Designing a minibinder against a Streptomyces PE domain-containing protein

The starting design is a 71-residue minibinder that lays two helices against a helical surface of its target, a PE domain-containing protein from Streptomyces.

Target sequence: MSDIEALLEELRSLPATRASSARDIEALLAGVKSAAGRWADVLYEIHESAQGLVGPRAEAALEVAFRRAEESYVELEIALSDCVRPPGR

Starting binder: SLEEEIKRLERIIEIFISLIESAEKELEEAIKNGASSEEIEEIEEDLEEFKAVLEKTIVLLIKAEIELENQ

In silico complex, binder last:
Amino acid sequence: MSDIEALLEELRSLPATRASSARDIEALLAGVKSAAGRWADVLYEIHESAQGLVGPRAEAALEVAFRRAEESYVELEIALSDCVRPPGR
Amino acid sequence: SLEEEIKRLERIIEIFISLIESAEKELEEAIKNGASSEEIEEIEEDLEEFKAVLEKTIVLLIKAEIELENQ
Repeated sequence: MSDIEALLEELRSLPATRASSARDIEALLAGVKSAAGRWADVLYEIHESAQGLVGPRAEAALEVAFRRAEESYVELEIALSDCVRPPGR
Repeated sequence: SLEEEIKRLERIIEIFISLIESAEKELEEAIKNGASSEEIEEIEEDLEEFKAVLEKTIVLLIKAEIELENQ
């Protein structure tokens, strides 16, 4: 399965919700984080595939795009981790 | 799954370790070659960014590993 197909599956499975509660935000963040990981995979695949096929400026720009997507994933994971902190059960 | 999350975090750590090593080498060469202060500053900002991401990701990995151990 290509990284693009994996991304489409993640996006299709996102909860259809208006963020009105902490649980709604948690569910949305979990889906968005998963999709962001797949987006990073797509950008990595493009960067790898483009080596030798595009100019050096395009290669550098693709590397930056991939790097920024990984950073976004990390921040989304942090946000999700703080959302799911149990209040005490 | 939590195991898939751990693998992704480990991969991100490897990527950012490699980016840090490359940026340190680029910085050394830029200084040696008399690059502009603006060019040096850009490399230093990237290095700072990469180290921050690495630190955050290591914390996330440790938390995920503890959670897996408790399952």

On the binder's first helix, E5 pairs with target K33, while R8 and R11 pair with target D41. Further along, binder I12, I15, F16 and L19 cover the target stretch from F66 to V74. The second helix runs past target R67, E71, E75, E77 and I78. All structures and effects on binding here come from computation, with nothing measured in the lab. Each candidate mutates the binder and is compared with the working design, meaning the best one so far.

1. E to R at position 5 is predicted to improve binding. The glutamate forms a salt bridge with target K33 and a hydrogen bond to target Y73, but sits near the negative target E77. Arginine reverses the arrangement, resting against E77 and pairing with it while approaching the positive K33. Satisfying E77 seems to matter more, even though binder D46 loses its bridge to target R67. R5 is carried forward.

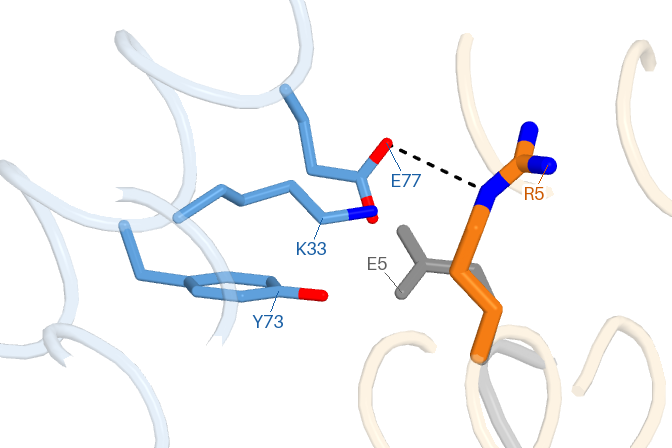
E to R at position 5, with the old side chain in gray, the new one in orange, and target K33, Y73 and E77 in blue. Dashes in these pictures mark polar contacts in a single prediction; a bond that most other predictions lack is treated as absent in the text.

2. L to W at position 19 comes out behind in the prediction. Leucine lies against target R67. Tryptophan keeps that contact, reaches target F66 and donates a hydrogen bond to target E63, while binder I12 loses touch with target E70. That loss may offset the local gains, and L19 stays.

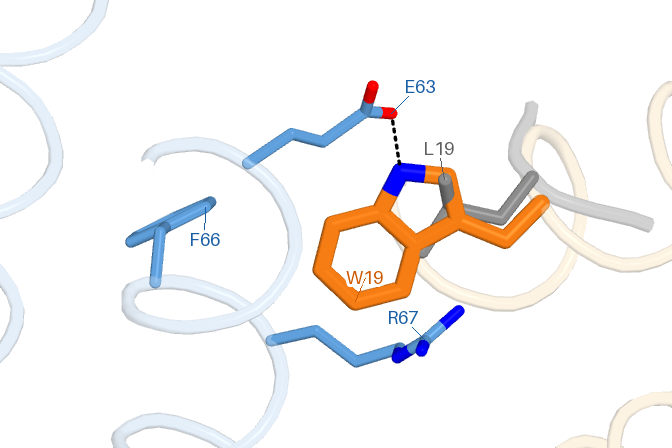
L to W at position 19, beside target E63, F66 and R67.

3. I to D at position 12 is computed to be strongly unfavorable. Isoleucine nestles among target E70, Y73 and V74, whereas the aspartate variant cannot be placed reliably on the target. A likely reason is that it replaces nonpolar packing with a negative charge next to E70. The working design keeps I12.

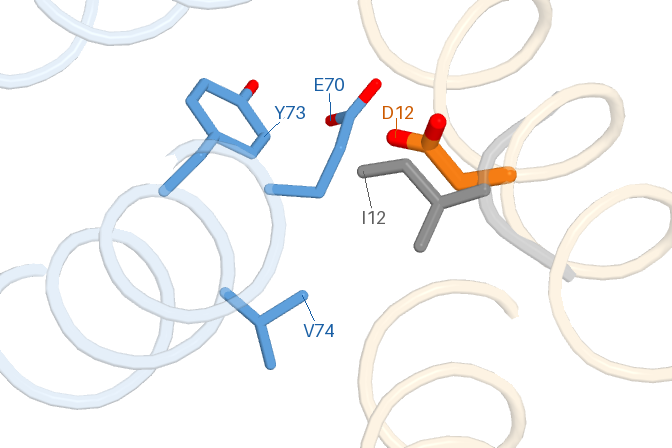
I to D at position 12, overlaid on the earlier design's pose with target E70, Y73 and V74.

4. With I to N at position 15, the candidate comes out ahead in the prediction. Isoleucine leans on target F66, while asparagine lies against target E70 and hydrogen-bonds to it, a natural role for an amide beside a carboxylate. Other changes may contribute: binder R8 gains a hydrogen bond to target Y73, binder R11 meets target Y44, and binder E49 trades packing against target E71 for a bridge to target R67. N15 joins the working design.

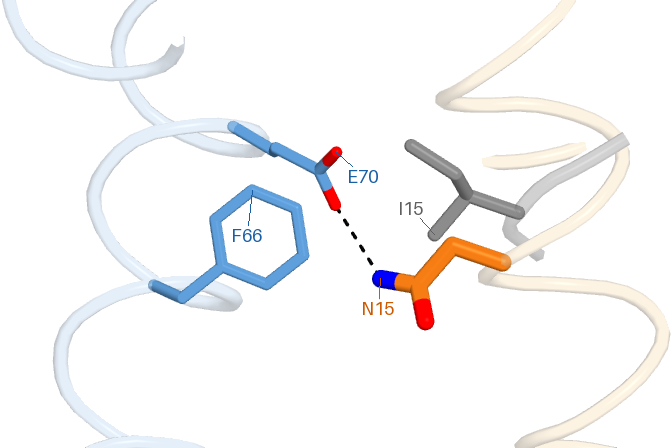
I to N at position 15, near target F66 and E70.

5. N to R at position 15 leaves predicted binding about the same. Arginine replaces the hydrogen bond to target E70 with a salt bridge and also touches target F66. However, binder R11 loses its contacts with target D41 and Y44, and binder R8 loses its hydrogen bond to target Y73. The gains and losses plausibly cancel, and N15 remains.

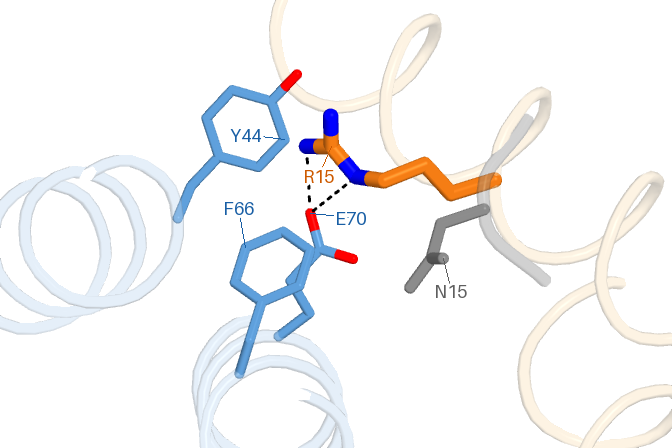
N to R at position 15, with target Y44, F66 and E70.

6. E to Q at position 4, together with F to M at position 50, is computed to be neutral. The uncharged glutamine gives up a salt bridge with target R38 and only grazes that residue. Methionine lies against target R67 as phenylalanine does, and binder D46 regains its bridge to R67. The separate effects of the mutations are unresolved here, and neither is kept.

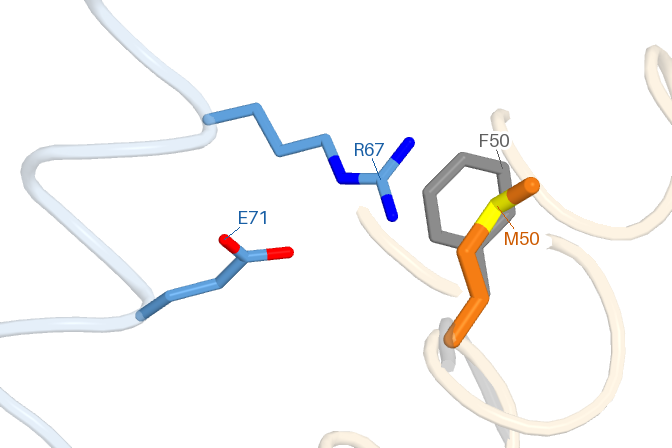
F to M at position 50, with target R67 and E71.

7. R to N at position 8 is predicted to impair binding severely. Arginine stretches over target G37 and Y73, hydrogen-bonds to Y73 and the G37 backbone, and pairs with target D41. Asparagine, apparently too short and lacking the charge, merely brushes Y73. Binder R11 and E49 also lose contacts, and the mutation is dropped.

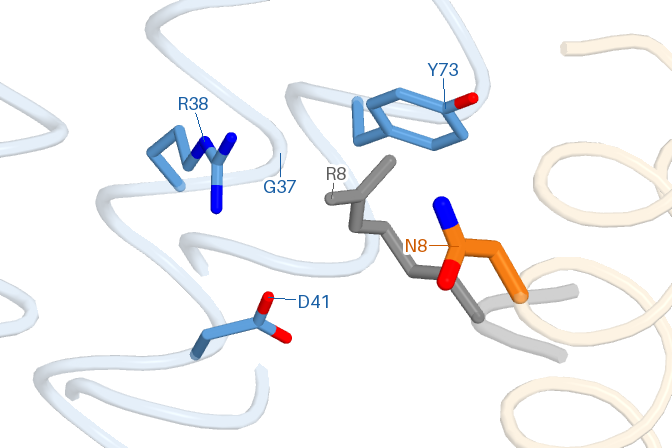
R to N at position 8, among target G37, R38, D41 and Y73.

8. Combining I to K at position 12 with N to K at position 15 puts the candidate far behind in the prediction. No dependable bound arrangement emerges to compare with the I12 packing and the N15 hydrogen bond to target E70. Since position 15 tolerates arginine and position 12 fares badly with aspartate, a charge at 12 is the likelier problem, but neither lysine is tested alone. Both are discarded.

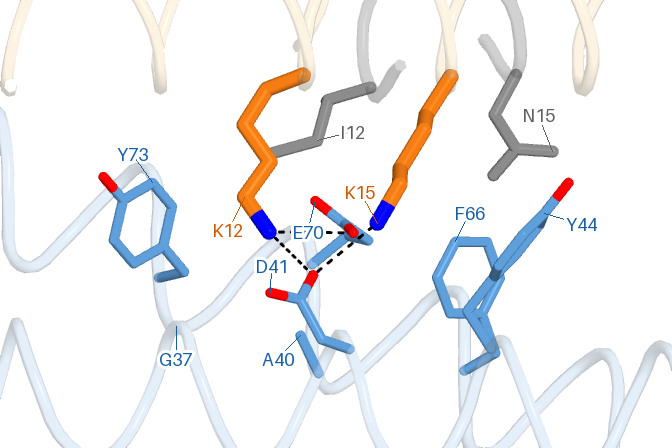
I to K at position 12 and N to K at position 15, with target residues including D41, F66, E70 and Y73.

9. R to V at position 11 is computed to be unfavorable. In the working design, this arginine bridges to target D41 and E70 and rests against target Y44 and F66. Valine makes no lasting contact, presumably because it has neither the reach nor the charge for this acidic patch. Binder R8 also loses its hydrogen bond to target Y73, and R11 stays.

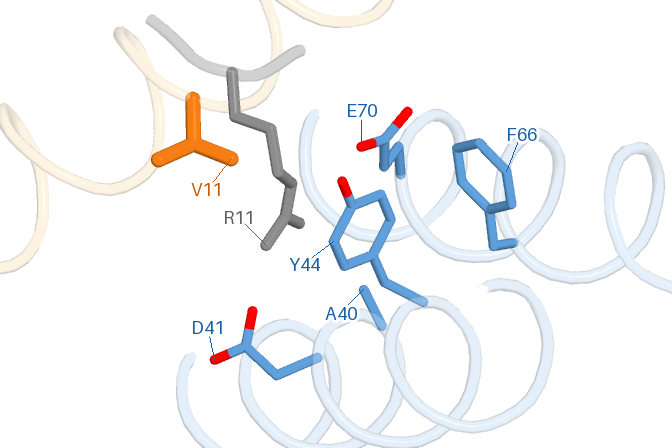
R to V at position 11, facing target A40, D41, Y44, F66 and E70.

10. L to W at position 19, paired with V to I at position 53, is predicted to improve binding. Tryptophan again extends the contact with target R67 to F66 and hydrogen-bonds to target E63, while the slightly larger isoleucine takes over valine's contact with target E71. Binder R11 lets go of target Y44 and E70, and binder R8 loses its hydrogen bond to target Y73. Tryptophan alone falls behind in candidate 2, so the difference could come from I53, from N15 now being present, or from the combination. Both mutations are carried forward.

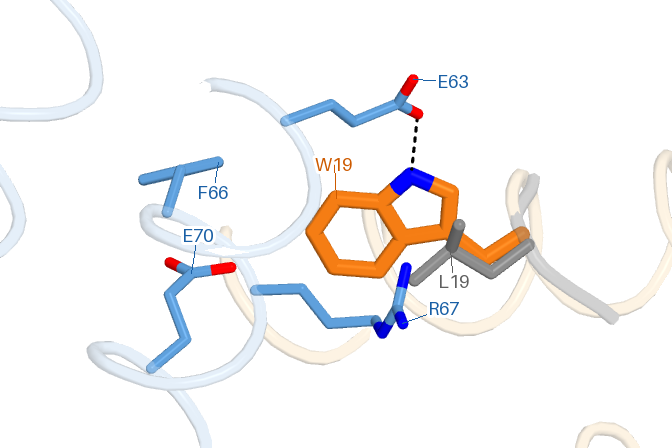
L to W at position 19, with target E63, F66, R67 and E70.

11. L to V at position 9 comes out behind in the prediction. Leucine only skims target Y73 and E77, and the shorter valine has no consistent contact. Binder E4 also loses its bridge to target R38. These small changes may not be the whole explanation, as valine is also less suited to helices. L9 is retained.

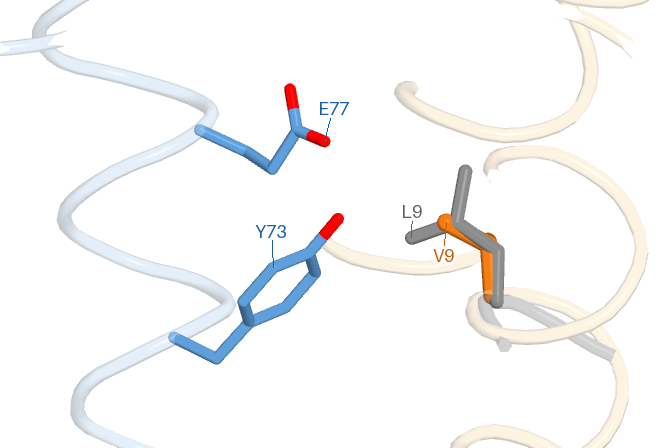
L to V at position 9, near target Y73 and E77.

12. For R to S at position 11, the computed effect is strongly unfavorable. The salt bridge to target D41 disappears, serine finds no stable partner, and the binder shifts on the target, with binder E4 losing its bridge to target R38. Together with the valine result, this suggests that the long, positive side chain helps hold the first helix in place. R11 is kept.

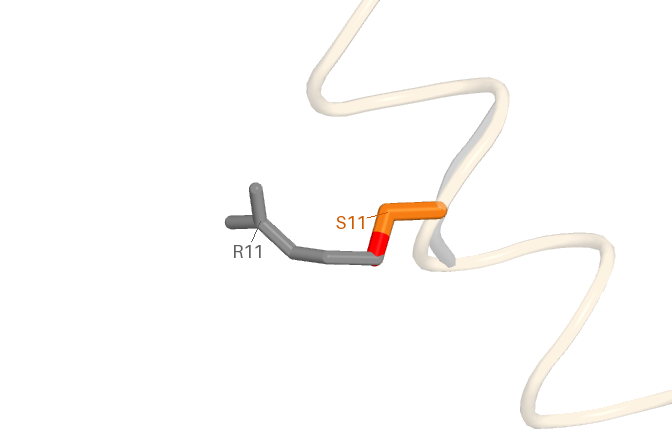
R to S at position 11, with the old binder overlaid on the new pose.

13. F to M at position 50, now on its own, makes no appreciable difference to predicted binding. Either side chain lies against target R67, so an aromatic ring seems unnecessary. Binder D46 gains a bridge to R67 and binder T57 reaches target V74, while binder E4 loses its bridge to target R38. The working design keeps F50.

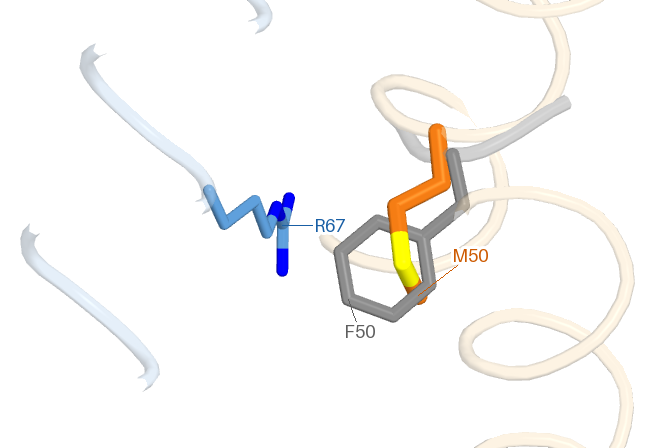
F to M at position 50, beside target R67.

14. E to A at position 26 comes out level in the prediction. Neither residue has a persistent contact with the target, which fits a position outside the interface. Binder R11 picks up a bridge to target E70 without evident benefit, and the mutation is not adopted.

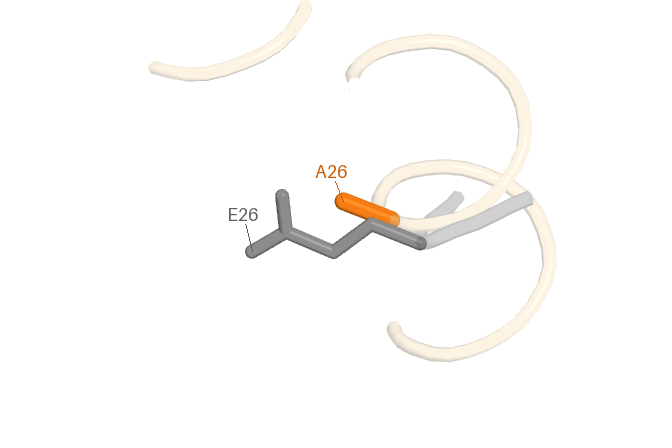
E to A at position 26, with no target residue near enough to be drawn.

15. Predicted binding is essentially unchanged by L to F at position 9. The ring settles against target E77, which leucine only skims, but binder R5 loses its own packing there. One contact appears to substitute for the other, and L9 stays.

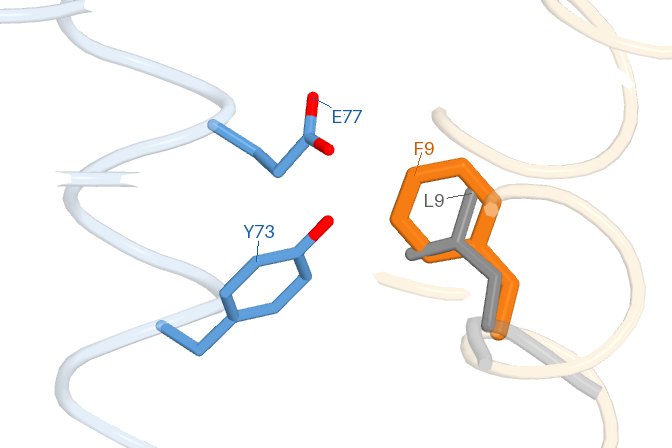
L to F at position 9, with target Y73 and E77.

16. R to Q at position 8 is predicted to impair binding. Glutamine still lies against target Y73 but loses the bridge to target D41 and the hold on target G37. Binder E4 also loses its bridge to target R38. As with asparagine, a neutral amide seems unable to replace arginine's charged tip, so R8 remains.

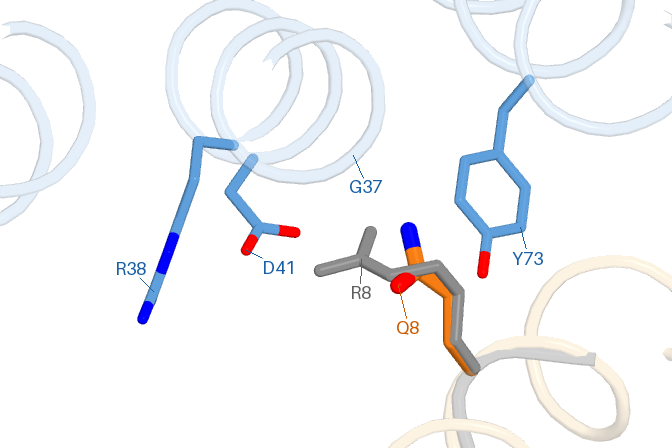
R to Q at position 8, with target G37, R38, D41 and Y73.

17. The prediction puts I to T at position 12 behind the working design. Threonine stays against target E70 and hydrogen-bonds to it, but gives up target Y73 and V74. Elsewhere, binder R8, L9 and N15 gain contacts while binder F16 and L60 lose some. The new polar interactions apparently cannot make up for the lost nonpolar packing, and I12 is retained.

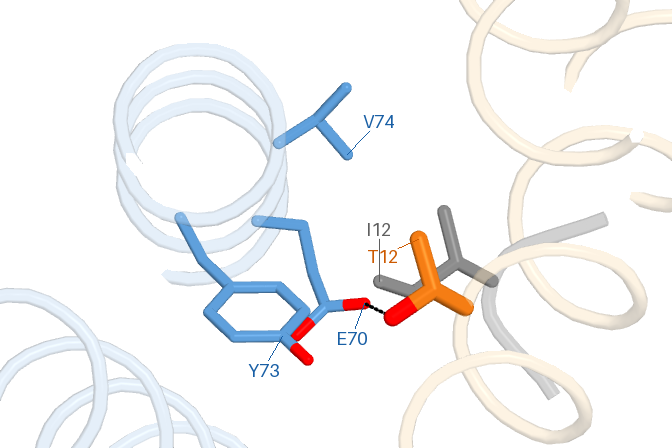
I to T at position 12, among target E70, Y73 and V74.

18. R to M at position 5 is computed to be highly unfavorable. Arginine rests on target E77 and pairs with it, whereas the methionine variant has no trustworthy placement from which to read contacts. Methionine is long and flexible but neutral, which suggests that the positive charge matters here. R5 stays.

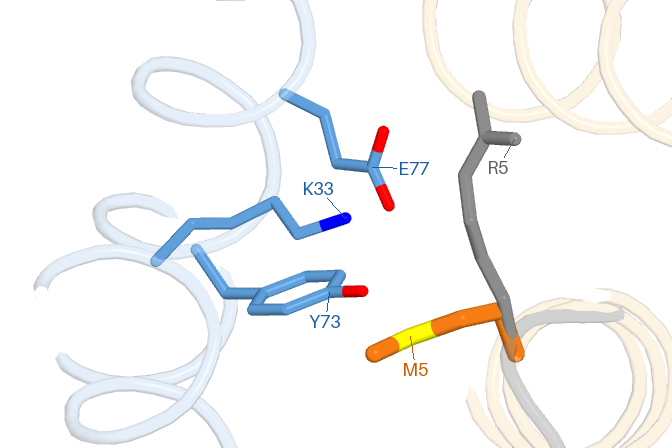
R to M at position 5, overlaid on the earlier design's pose with target K33, Y73 and E77.

19. L to H at position 9 is predicted to impair binding. Histidine makes fuller contact with target E77 than leucine does, while binder R5 loses its packing there. Phenylalanine makes the same exchange without penalty, so contacts alone do not explain the result. The position may prefer a fairly large hydrophobic residue, and L9 is kept.

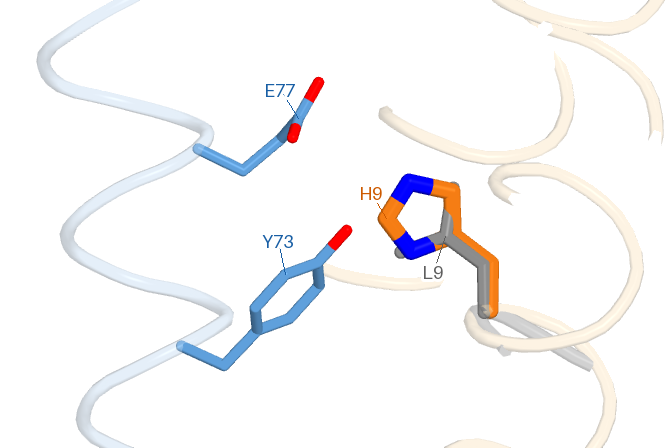
L to H at position 9, beside target Y73 and E77.

The best design overall is candidate 10, which carries E to R at position 5, I to N at position 15, L to W at position 19 and V to I at position 53. It comes out far ahead of the start in the prediction, and its interface is modelled with confidence.

Final binder: SLEERIKRLERIIENFISWIESAEKELEEAIKNGASSEEIEEIEEDLEEFKAILEKTIVLLIKAEIELENQ

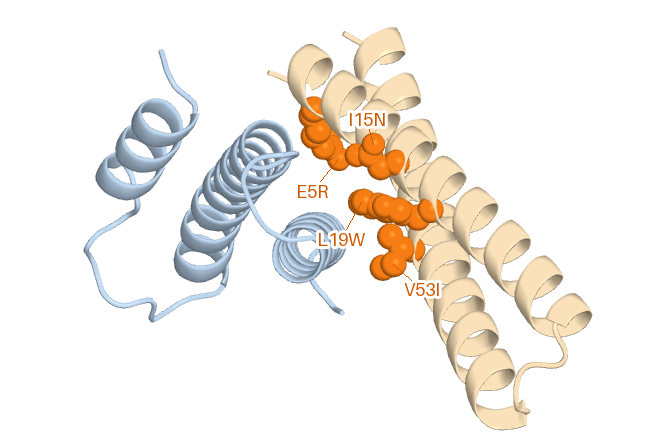
The final complex, with the target in pale blue, the binder in pale orange and the side chains that differ from the start as orange spheres.

Against this largely acidic site, the predictions favor arginines along the binder's first helix: R5 for target E77, and R8 and R11 for target D41, with R8 also reaching the backbone of target G37. They favor a nonpolar isoleucine at binder position 12 against target Y73 and V74, and a hydrogen-bond donor at 15, asparagine or arginine, for target E70. Binder W19 over target F66 and R67 and binder I53 against target E71 are favored as a pair, with N15 present.

The binder has some latitude: leucine or phenylalanine at 9, phenylalanine or methionine at 50, and glutamate or alanine at 26. The predictions argue against neutral replacements for the arginines at 5, 8 and 11, charged or polar residues at 12, and valine or histidine at 9. They also favor judging a new contact by what its neighbors lose, since a side chain that touches more of the target often brings no predicted gain.